Biochemist: The target is a bacterial six-bladed beta-propeller.

Target sequence: MREGNAIYQVDIEGNQLQRIAGTGEQGYTGDGGLAINCTFNGPKGIAYSRQDHCLYIVDTENHIIRRMSLATGIIDTVLGNGERGDGPDGDPLNCMTDRPHGVCVHEGIVYVTDSESHRVRAISGLM

Starting binder sequence: SKMKKAVKKLAEAFKKSDDPLLKSLVPGYVTVDPDDPDVGWVVPNVPKLKEPVTKEQIEKVKQKIIDFIKKELSQ

Co-folded model of the target and the binder:
């Protein structure tokens, strides 16, 4: 039974703690579809963005950042390609990372702690 | 925020638990909706479990988590 490899929503007024992303299985599947049906590999960091009503999720052992729309439930990759590496800068989907851990959103820019590359990366233009 | 603090306190309490299921649901990272103090999102920090767990056991743990956070937010 797998309660990891998933994201949970806490809603105290609604008395709910609900899995909203990830099946619990380890993997890198489900982009373009409903987040509840996707797989993650050891996700760590997470940040809510009010500007686009999305969750940005650090899918650490897949070496990527995922974005889930809370309005539609759709999940996609916004940084990385699943391969472990360090760059290159430019197109975020060609930029490899190395076990990123943290993410935050500030003024429409997504900042990522690319831990094993020893860098902070910034992604603009997503929202 | 009060939600982030409540979740941190929950994590500390669950790390001390003898129950492997409670330890498996310890939140590692949390984010919140600044416009809705009752809503947040958590990523569990999960060690590997070897034993199957029933749906009833899971729902009881989920309710314990909610009750803990609710109590902390009421302070």
């Amino acid at each position: 039974m797998r309660e990891g490899n998933a994201i949970y929503q806490v809603d105290i007024e609604g008395n709910q703690l609900q899995r909203i992303a990830g099946t619990g299985e380890q993997g890198y599947t489900g982009d373009g579809g409903l987040a509840i049906n996707c797989t993650f590999n050891g996700p760590k960091g997470i940040a809510y963005s009010r500007q686009d009503h999305c969750l940005y999720i650090v899918d650490t052992e897949n070496h990527i950042i995922r974005r889930m729309s809370l309005a539609t439930g759709i999940i996609d990759t916004v940084l990385g390609n699943g391969e472990r590496g360090d760059g290159p800068d430019g197109d975020p989907l060609n930029c490899m990372t190395d076990r990123p851990h943290g993410v935050c959103v500030h003024e429409g820019i997504v900042y990522v702690t690319d831990s094993e590359s020893h860098r902070v990366r910034a992604i603009s233009g997503l929202m | 925020s009060k939600m982030k603090k409540a979740v941190k306190k929950l994590a500390e309490a669950f790390k001390k638990s003898d129950d492997p299921l409670l330890k498996s649901l310890v939140p590692g990272y949390v984010t919140v909706d600044p416009d809705d103090p009752d809503v947040g999102w958590v990523v569990p920090n999960v060690p590997k479990l070897k034993e199957p767990v029933t749906k009833e056991q899971i729902e009881k743990v989920k309710q314990k988590i909610i009750d803990f956070i609710k109590k902390e937010l009421s302070q």

Structural biologist: All structures and binding effects here are computed, and none has been tested experimentally.

Biochemist: I'm considering ordering the Y29Q variant. Does it bind better or worse than the starting parent?

Structural biologist: Neither; predicted binding is about the same, so the parent stays. Y29, on the binder's first strand, lies against target K44 and G45. Glutamine keeps only G45, suggesting that the ring's contact with K44 adds little.

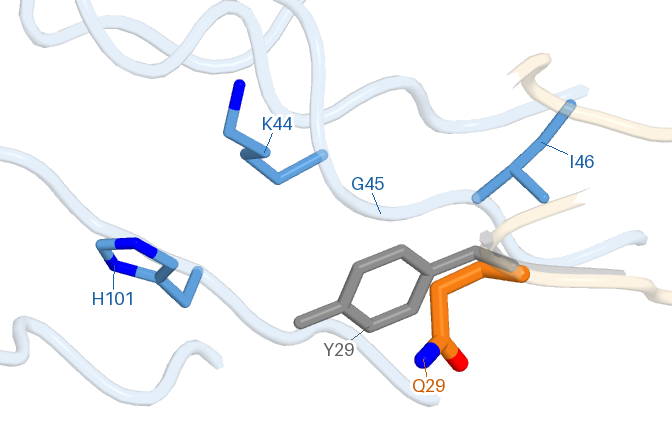
Y29Q near target K44, G45 and I46, with the old side chain gray, the new one orange and target residues blue. Dashes in these pictures mark polar contacts in a single prediction; some don't hold up in repeat predictions, and the text doesn't count them.

Biochemist: Is the binder worse after V39Y and W41F?

Structural biologist: Yes, it is predicted to be far worse, and both are dropped. On the second strand, V39 touches target D11, while W41 hydrogen-bonds to target Q9 and rests against Y48, L55 and L70. Phenylalanine lacks tryptophan's hydrogen-bond donor, and tyrosine needs more room than valine. Either could matter, but the variant has no reliable pose to examine.

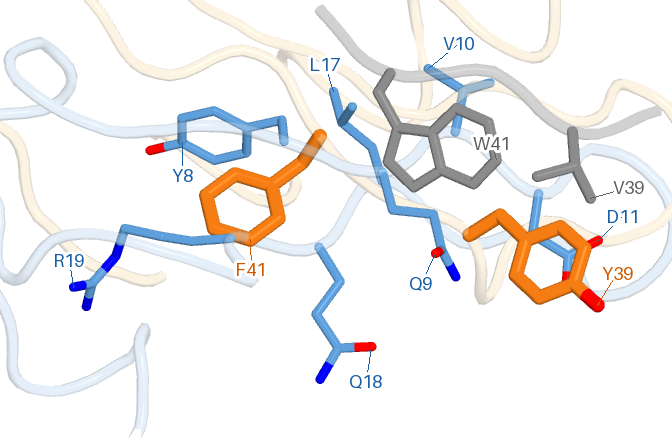
W41F and V39Y overlaid on the parent's pose, near target Q9, V10 and D11.

Biochemist: What's the binding outcome of G40K with V42K?

Structural biologist: A large predicted reduction, so the parent stands. Binder G40 and V42 pair through backbone hydrogen bonds with target V10 and Y8, as neighboring strands do in a sheet. The variant cannot be placed with confidence. Two long, charged side chains may be hard to accommodate along this largely nonpolar seam.

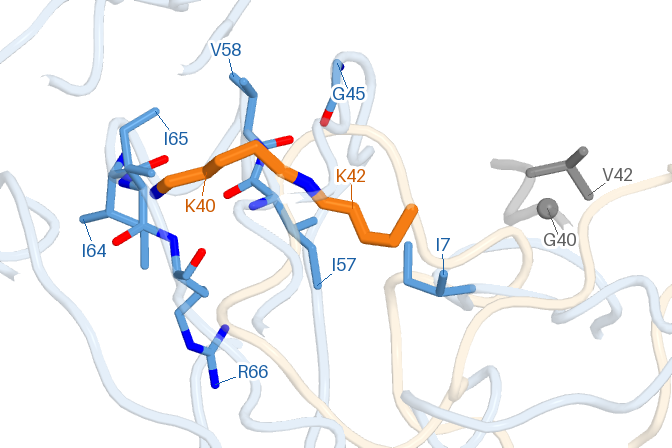
V42K and G40K overlaid on the parent's pose, with target I7, G45 and I57.

Biochemist: Would a P44M variant bind better or worse than the parent?

Structural biologist: Better; predicted binding improves, and it becomes the parent. P44, at the end of the second strand, leans on target Y8. Methionine keeps that contact and adds backbone hydrogen bonds with target N5 and A6. Proline has no backbone NH to donate, so replacing it plausibly extends the strand pairing.

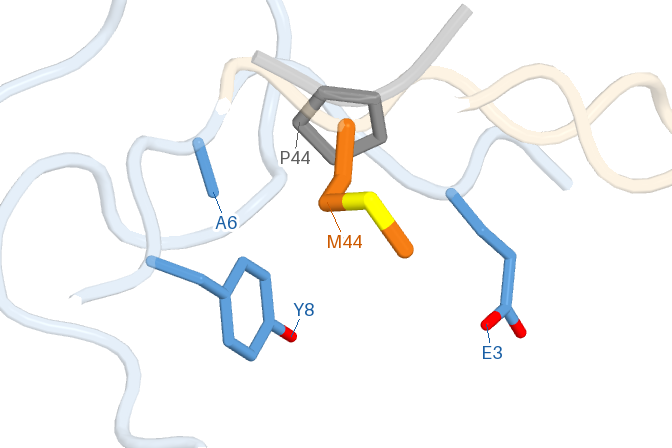
P44M beside target E3, A6 and Y8.

Biochemist: Do V30L, P34S and M44S make it a worse binder?

Structural biologist: Yes, much worse in the prediction, with no dependable pose, and none is kept. In the parent, V30 grazes target I46, loop residue P34 meets target Y48, and M44 meets target Y8. The serines offer less nonpolar surface and P34S may loosen the loop, but the three effects cannot be separated.

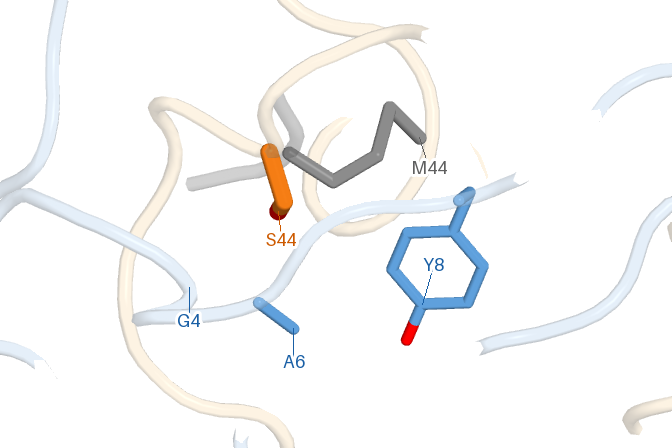
M44S with target G4, A6 and Y8.

Biochemist: What comes of A13K with N45D?

Structural biologist: A large predicted improvement, and both are carried forward. Position 13, in the first helix, makes no lasting target contact either way. Loop residue N45 hydrogen-bonds to the backbone of target N5 and P43; aspartate instead forms a salt bridge with target R2, touches G4 and makes a backbone hydrogen bond with Y8. Charge pairing is an attractive explanation, though this trial doesn't isolate it.

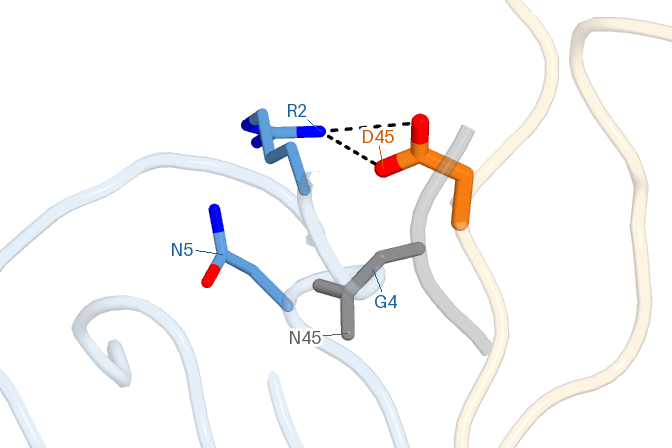
N45D near target R2, G4 and N5, with the old binder overlaid on the new pose.

Biochemist: If I order G40L, should I expect better or worse binding?

Structural biologist: Worse; predicted binding drops sharply, so glycine stays. Leucine retains the backbone bond to target V10 and adds side-chain contact there. However, binder M3 loses V10, and binder P34 and D35 lose target Y48 and R50. The added bulk seems to displace other parts of the binder.

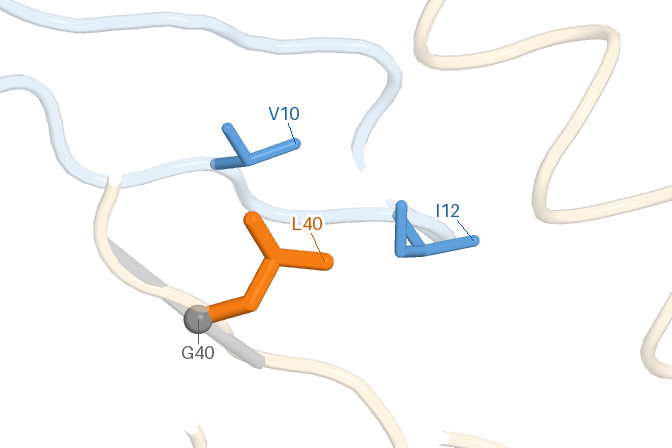
G40L beside target V10 and I12.

Biochemist: Is binding worse with D33G and K62R?

Structural biologist: Yes, far worse by prediction, and the parent is unchanged. Loop residue D33 rests on target Y48, and K62, in the third helix, on target L17. Glycine removes a side chain and adds flexibility, while arginine keeps the charge with a broader tip. Without a trustworthy pose, the cause remains open.

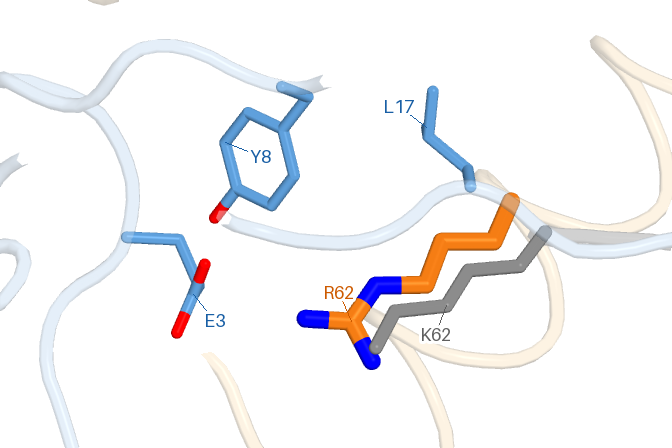
K62R with target E3, Y8 and L17.

Biochemist: What does V30A do to binding?

Structural biologist: It brings a large predicted reduction and is discarded. Valine and alanine both only brush target I46, so that contact doesn't explain it. Elsewhere, binder D38 loses its backbone bond and packing with target I12. Valine favors strands more than alanine does and may support the binder's own fold.

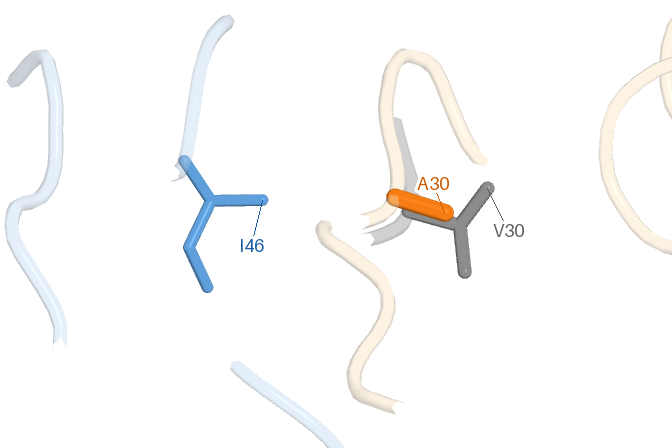
V30A beside target I46.

Biochemist: I'm weighing a variant with V26A, V42F and V61A. Better or worse than the parent?

Structural biologist: Better, according to the prediction, and all three enter the parent. Positions 26 and 61 have no persistent target contact before or after. Phenylalanine at 42 keeps valine's backbone bond with target Y8 and adds packing against Y8, V10 and L17. Filling that hydrophobic patch probably helps, although the alanines may contribute.

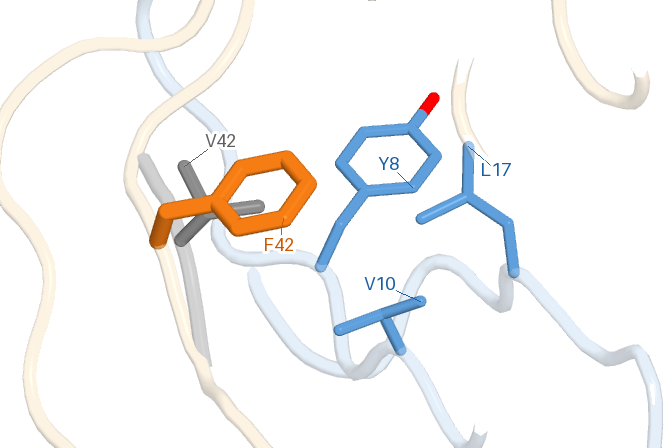
V42F with target Y8, V10 and L17.

Biochemist: Is it a worse binder after V46A, Q63N and I69V?

Structural biologist: Yes, predicted binding falls a long way, and the parent remains. Each side chain gets smaller. Loop position 46 trades packing on target G24 for glancing contacts. In the third helix, position 63 loses its hydrogen bond to target N15, and 69 loses target V10 while keeping I12. Reach seems to matter, but no single loss can be blamed.

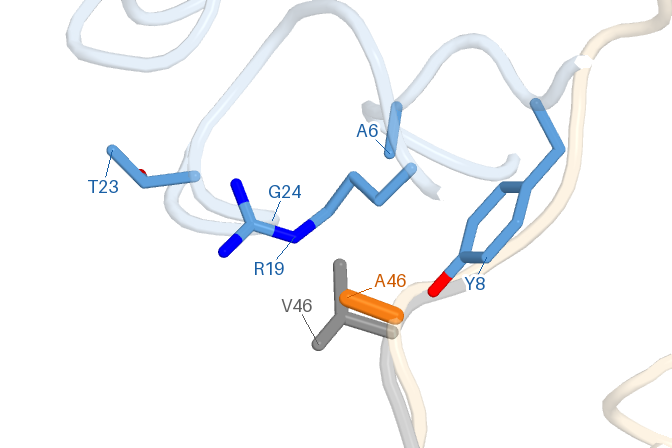
V46A near target Y8, R19, T23 and G24.

Biochemist: What's the outcome of G40M with M44F?

Structural biologist: A large predicted reduction; neither is kept. Methionine at 40 presses on target V10 and binder M3 loses that contact, echoing G40L. Phenylalanine at 44 still touches target Y8 but loses the backbone bonds M44 now makes with target E3 and A6. Crowding and poorer strand pairing could both contribute.

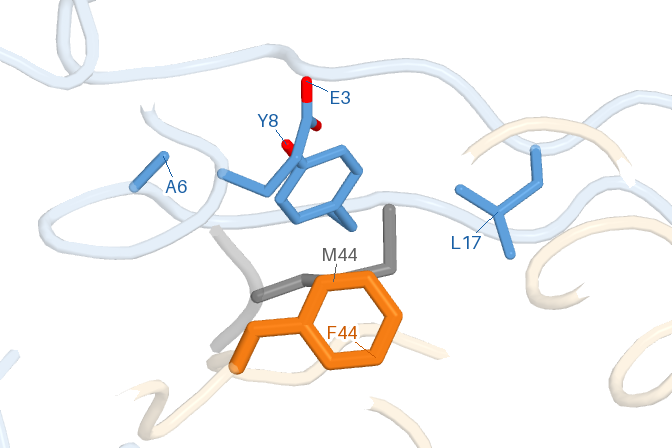
M44F beside target E3, A6 and Y8.

Biochemist: Would V30A, W41I and F42V together bind better or worse?

Structural biologist: Much worse in the model, so the parent holds. A30 sits closer to target I46, but the pose shifts. Isoleucine at 41 loses the hydrogen bond to target Q9 and contact with Y48 and L70, picking up I20 and I46. Valine at 42 gives up packing on target Y8 and V10. Losing both rings looks costly, yet V30A is already unfavorable alone.

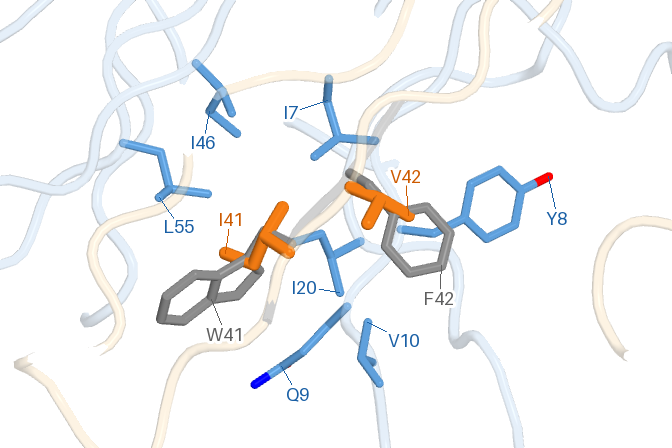
W41I and F42V with target Y8, Q9, V10, I46 and L55.

Biochemist: Do K15Y, G28Y and D45E leave it worse?

Structural biologist: No, predicted binding is about the same, and the parent is retained. Binder position 15 loses target M1, and 28 merely skims target R2 instead of E3. Glutamate at 45 loses the backbone bond with target E3 but preserves the salt bridge to R2, suggesting that either acid can serve.

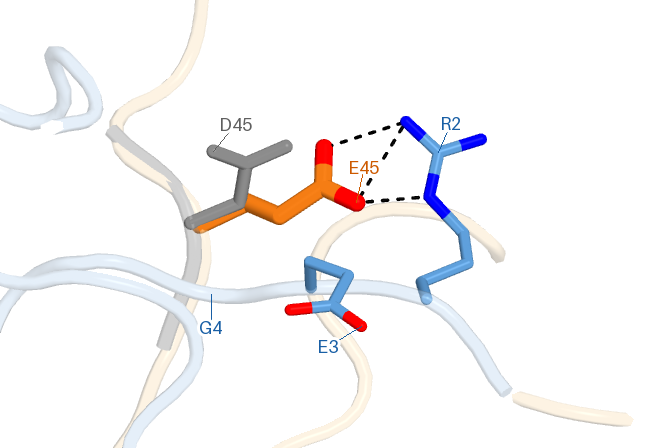
D45E near target R2, E3 and G4.

Biochemist: What happens to binding with Y29F and D33E?

Structural biologist: A large predicted reduction, so both are left behind. Position 29 loses target E3, K44 and G45, and the longer acid at 33 hardly reaches target Y48. Binder T31 also loses target I46, A47 and its hydrogen bond to the Y48 backbone. Since Y29Q is tolerated in the starting design, the trouble may be wider disruption of this strand rather than the missing hydroxyl alone.

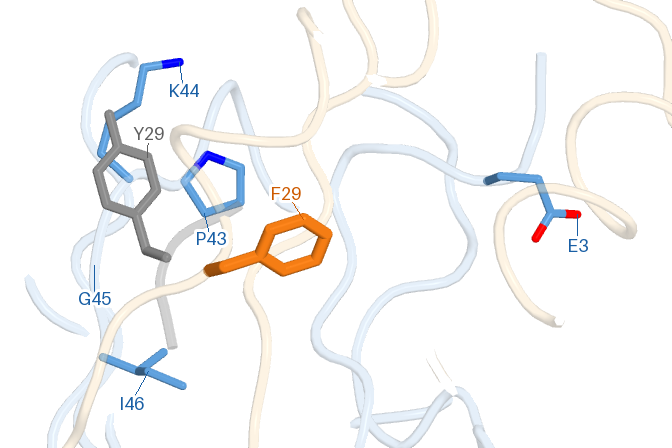
Y29F near target E3, K44 and G45.

Biochemist: Should I expect better or worse binding from G28E with V43I?

Structural biologist: Neither; the prediction is about level, and the parent stays. Position 28 loses a marginal contact with target E3. Isoleucine at 43 keeps target G4 and exchanges E3 for I7 and P43. There is apparently room for the extra carbon, without a net gain for the pair.

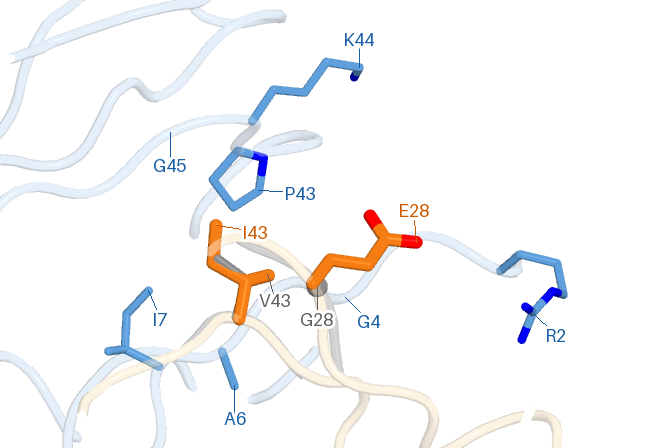
V43I and G28E with target R2, G4, I7 and P43.

Biochemist: Is the binder worse after F42Y, V43I and I66D?

Structural biologist: Yes, it is predicted to be far worse, with no credible pose, and these are dropped. F42Y adds a hydroxyl at the hydrophobic patch of target Y8, V10 and L17. I66D puts a charge where the third helix lies against target N15, Q16 and L17. Both are likelier causes than V43I, which is tolerated in the previous trial.

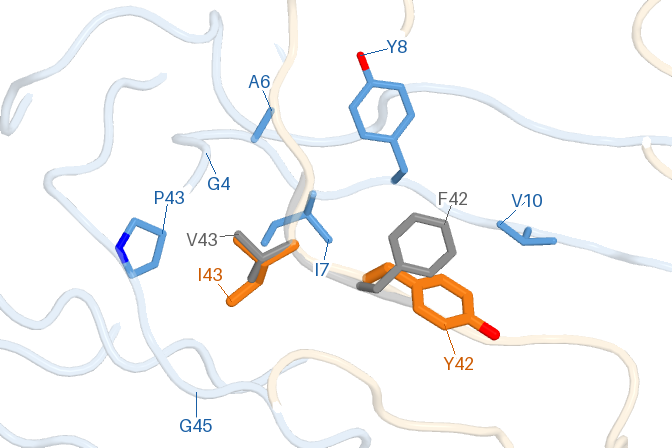
V43I and F42Y near target I7, Y8, V10 and P43.

Biochemist: Which design comes out best overall?

Structural biologist: The one carrying A13K, V26A, V42F, P44M, N45D and V61A. It has a confidently modeled interface and is predicted to bind far better than the start.

Final binder sequence: SKMKKAVKKLAEKFKKSDDPLLKSLAPGYVTVDPDDPDVGWFVMDVPKLKEPVTKEQIEKAKQKIIDFIKKELSQ

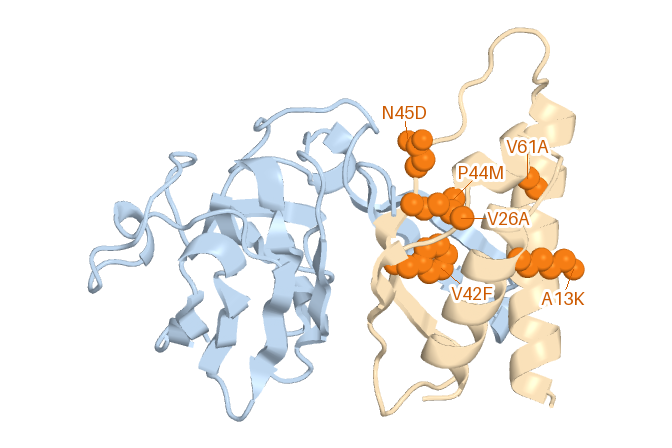
The final complex, with the target pale blue, the binder pale orange and side chains that differ from the start as orange spheres.

Biochemist: What does this target want from a binder?

Structural biologist: The predictions favor a strand that pairs with the target backbone from E3 to I12. Along that binder strand, they favor glycine at 40, tryptophan at 41 against target Q9, Y48, L55 and L70, and phenylalanine at 42 against target Y8, V10 and L17. Methionine suits 44 better than proline, and an acid at 45 pairs with target R2.

On either side, the favored design keeps binder V30, holds T31, D33 and P34 against target Y48, and pairs D35 with target R50. Its third helix lays hydrophobic I65, I66, I69 and L73 over target V10, I12 and L17, with Q63 bonding to target N15. Binder positions 15, 28 and 43 appear more forgiving.

The clearest things to avoid are bulk at 40 and alanine at 30. With less certainty, since those mutations come in groups, the predictions also disfavor shrinking the rings at 41 and 42, altering the loop at 33 and 34, and putting charge against the target's hydrophobic patch.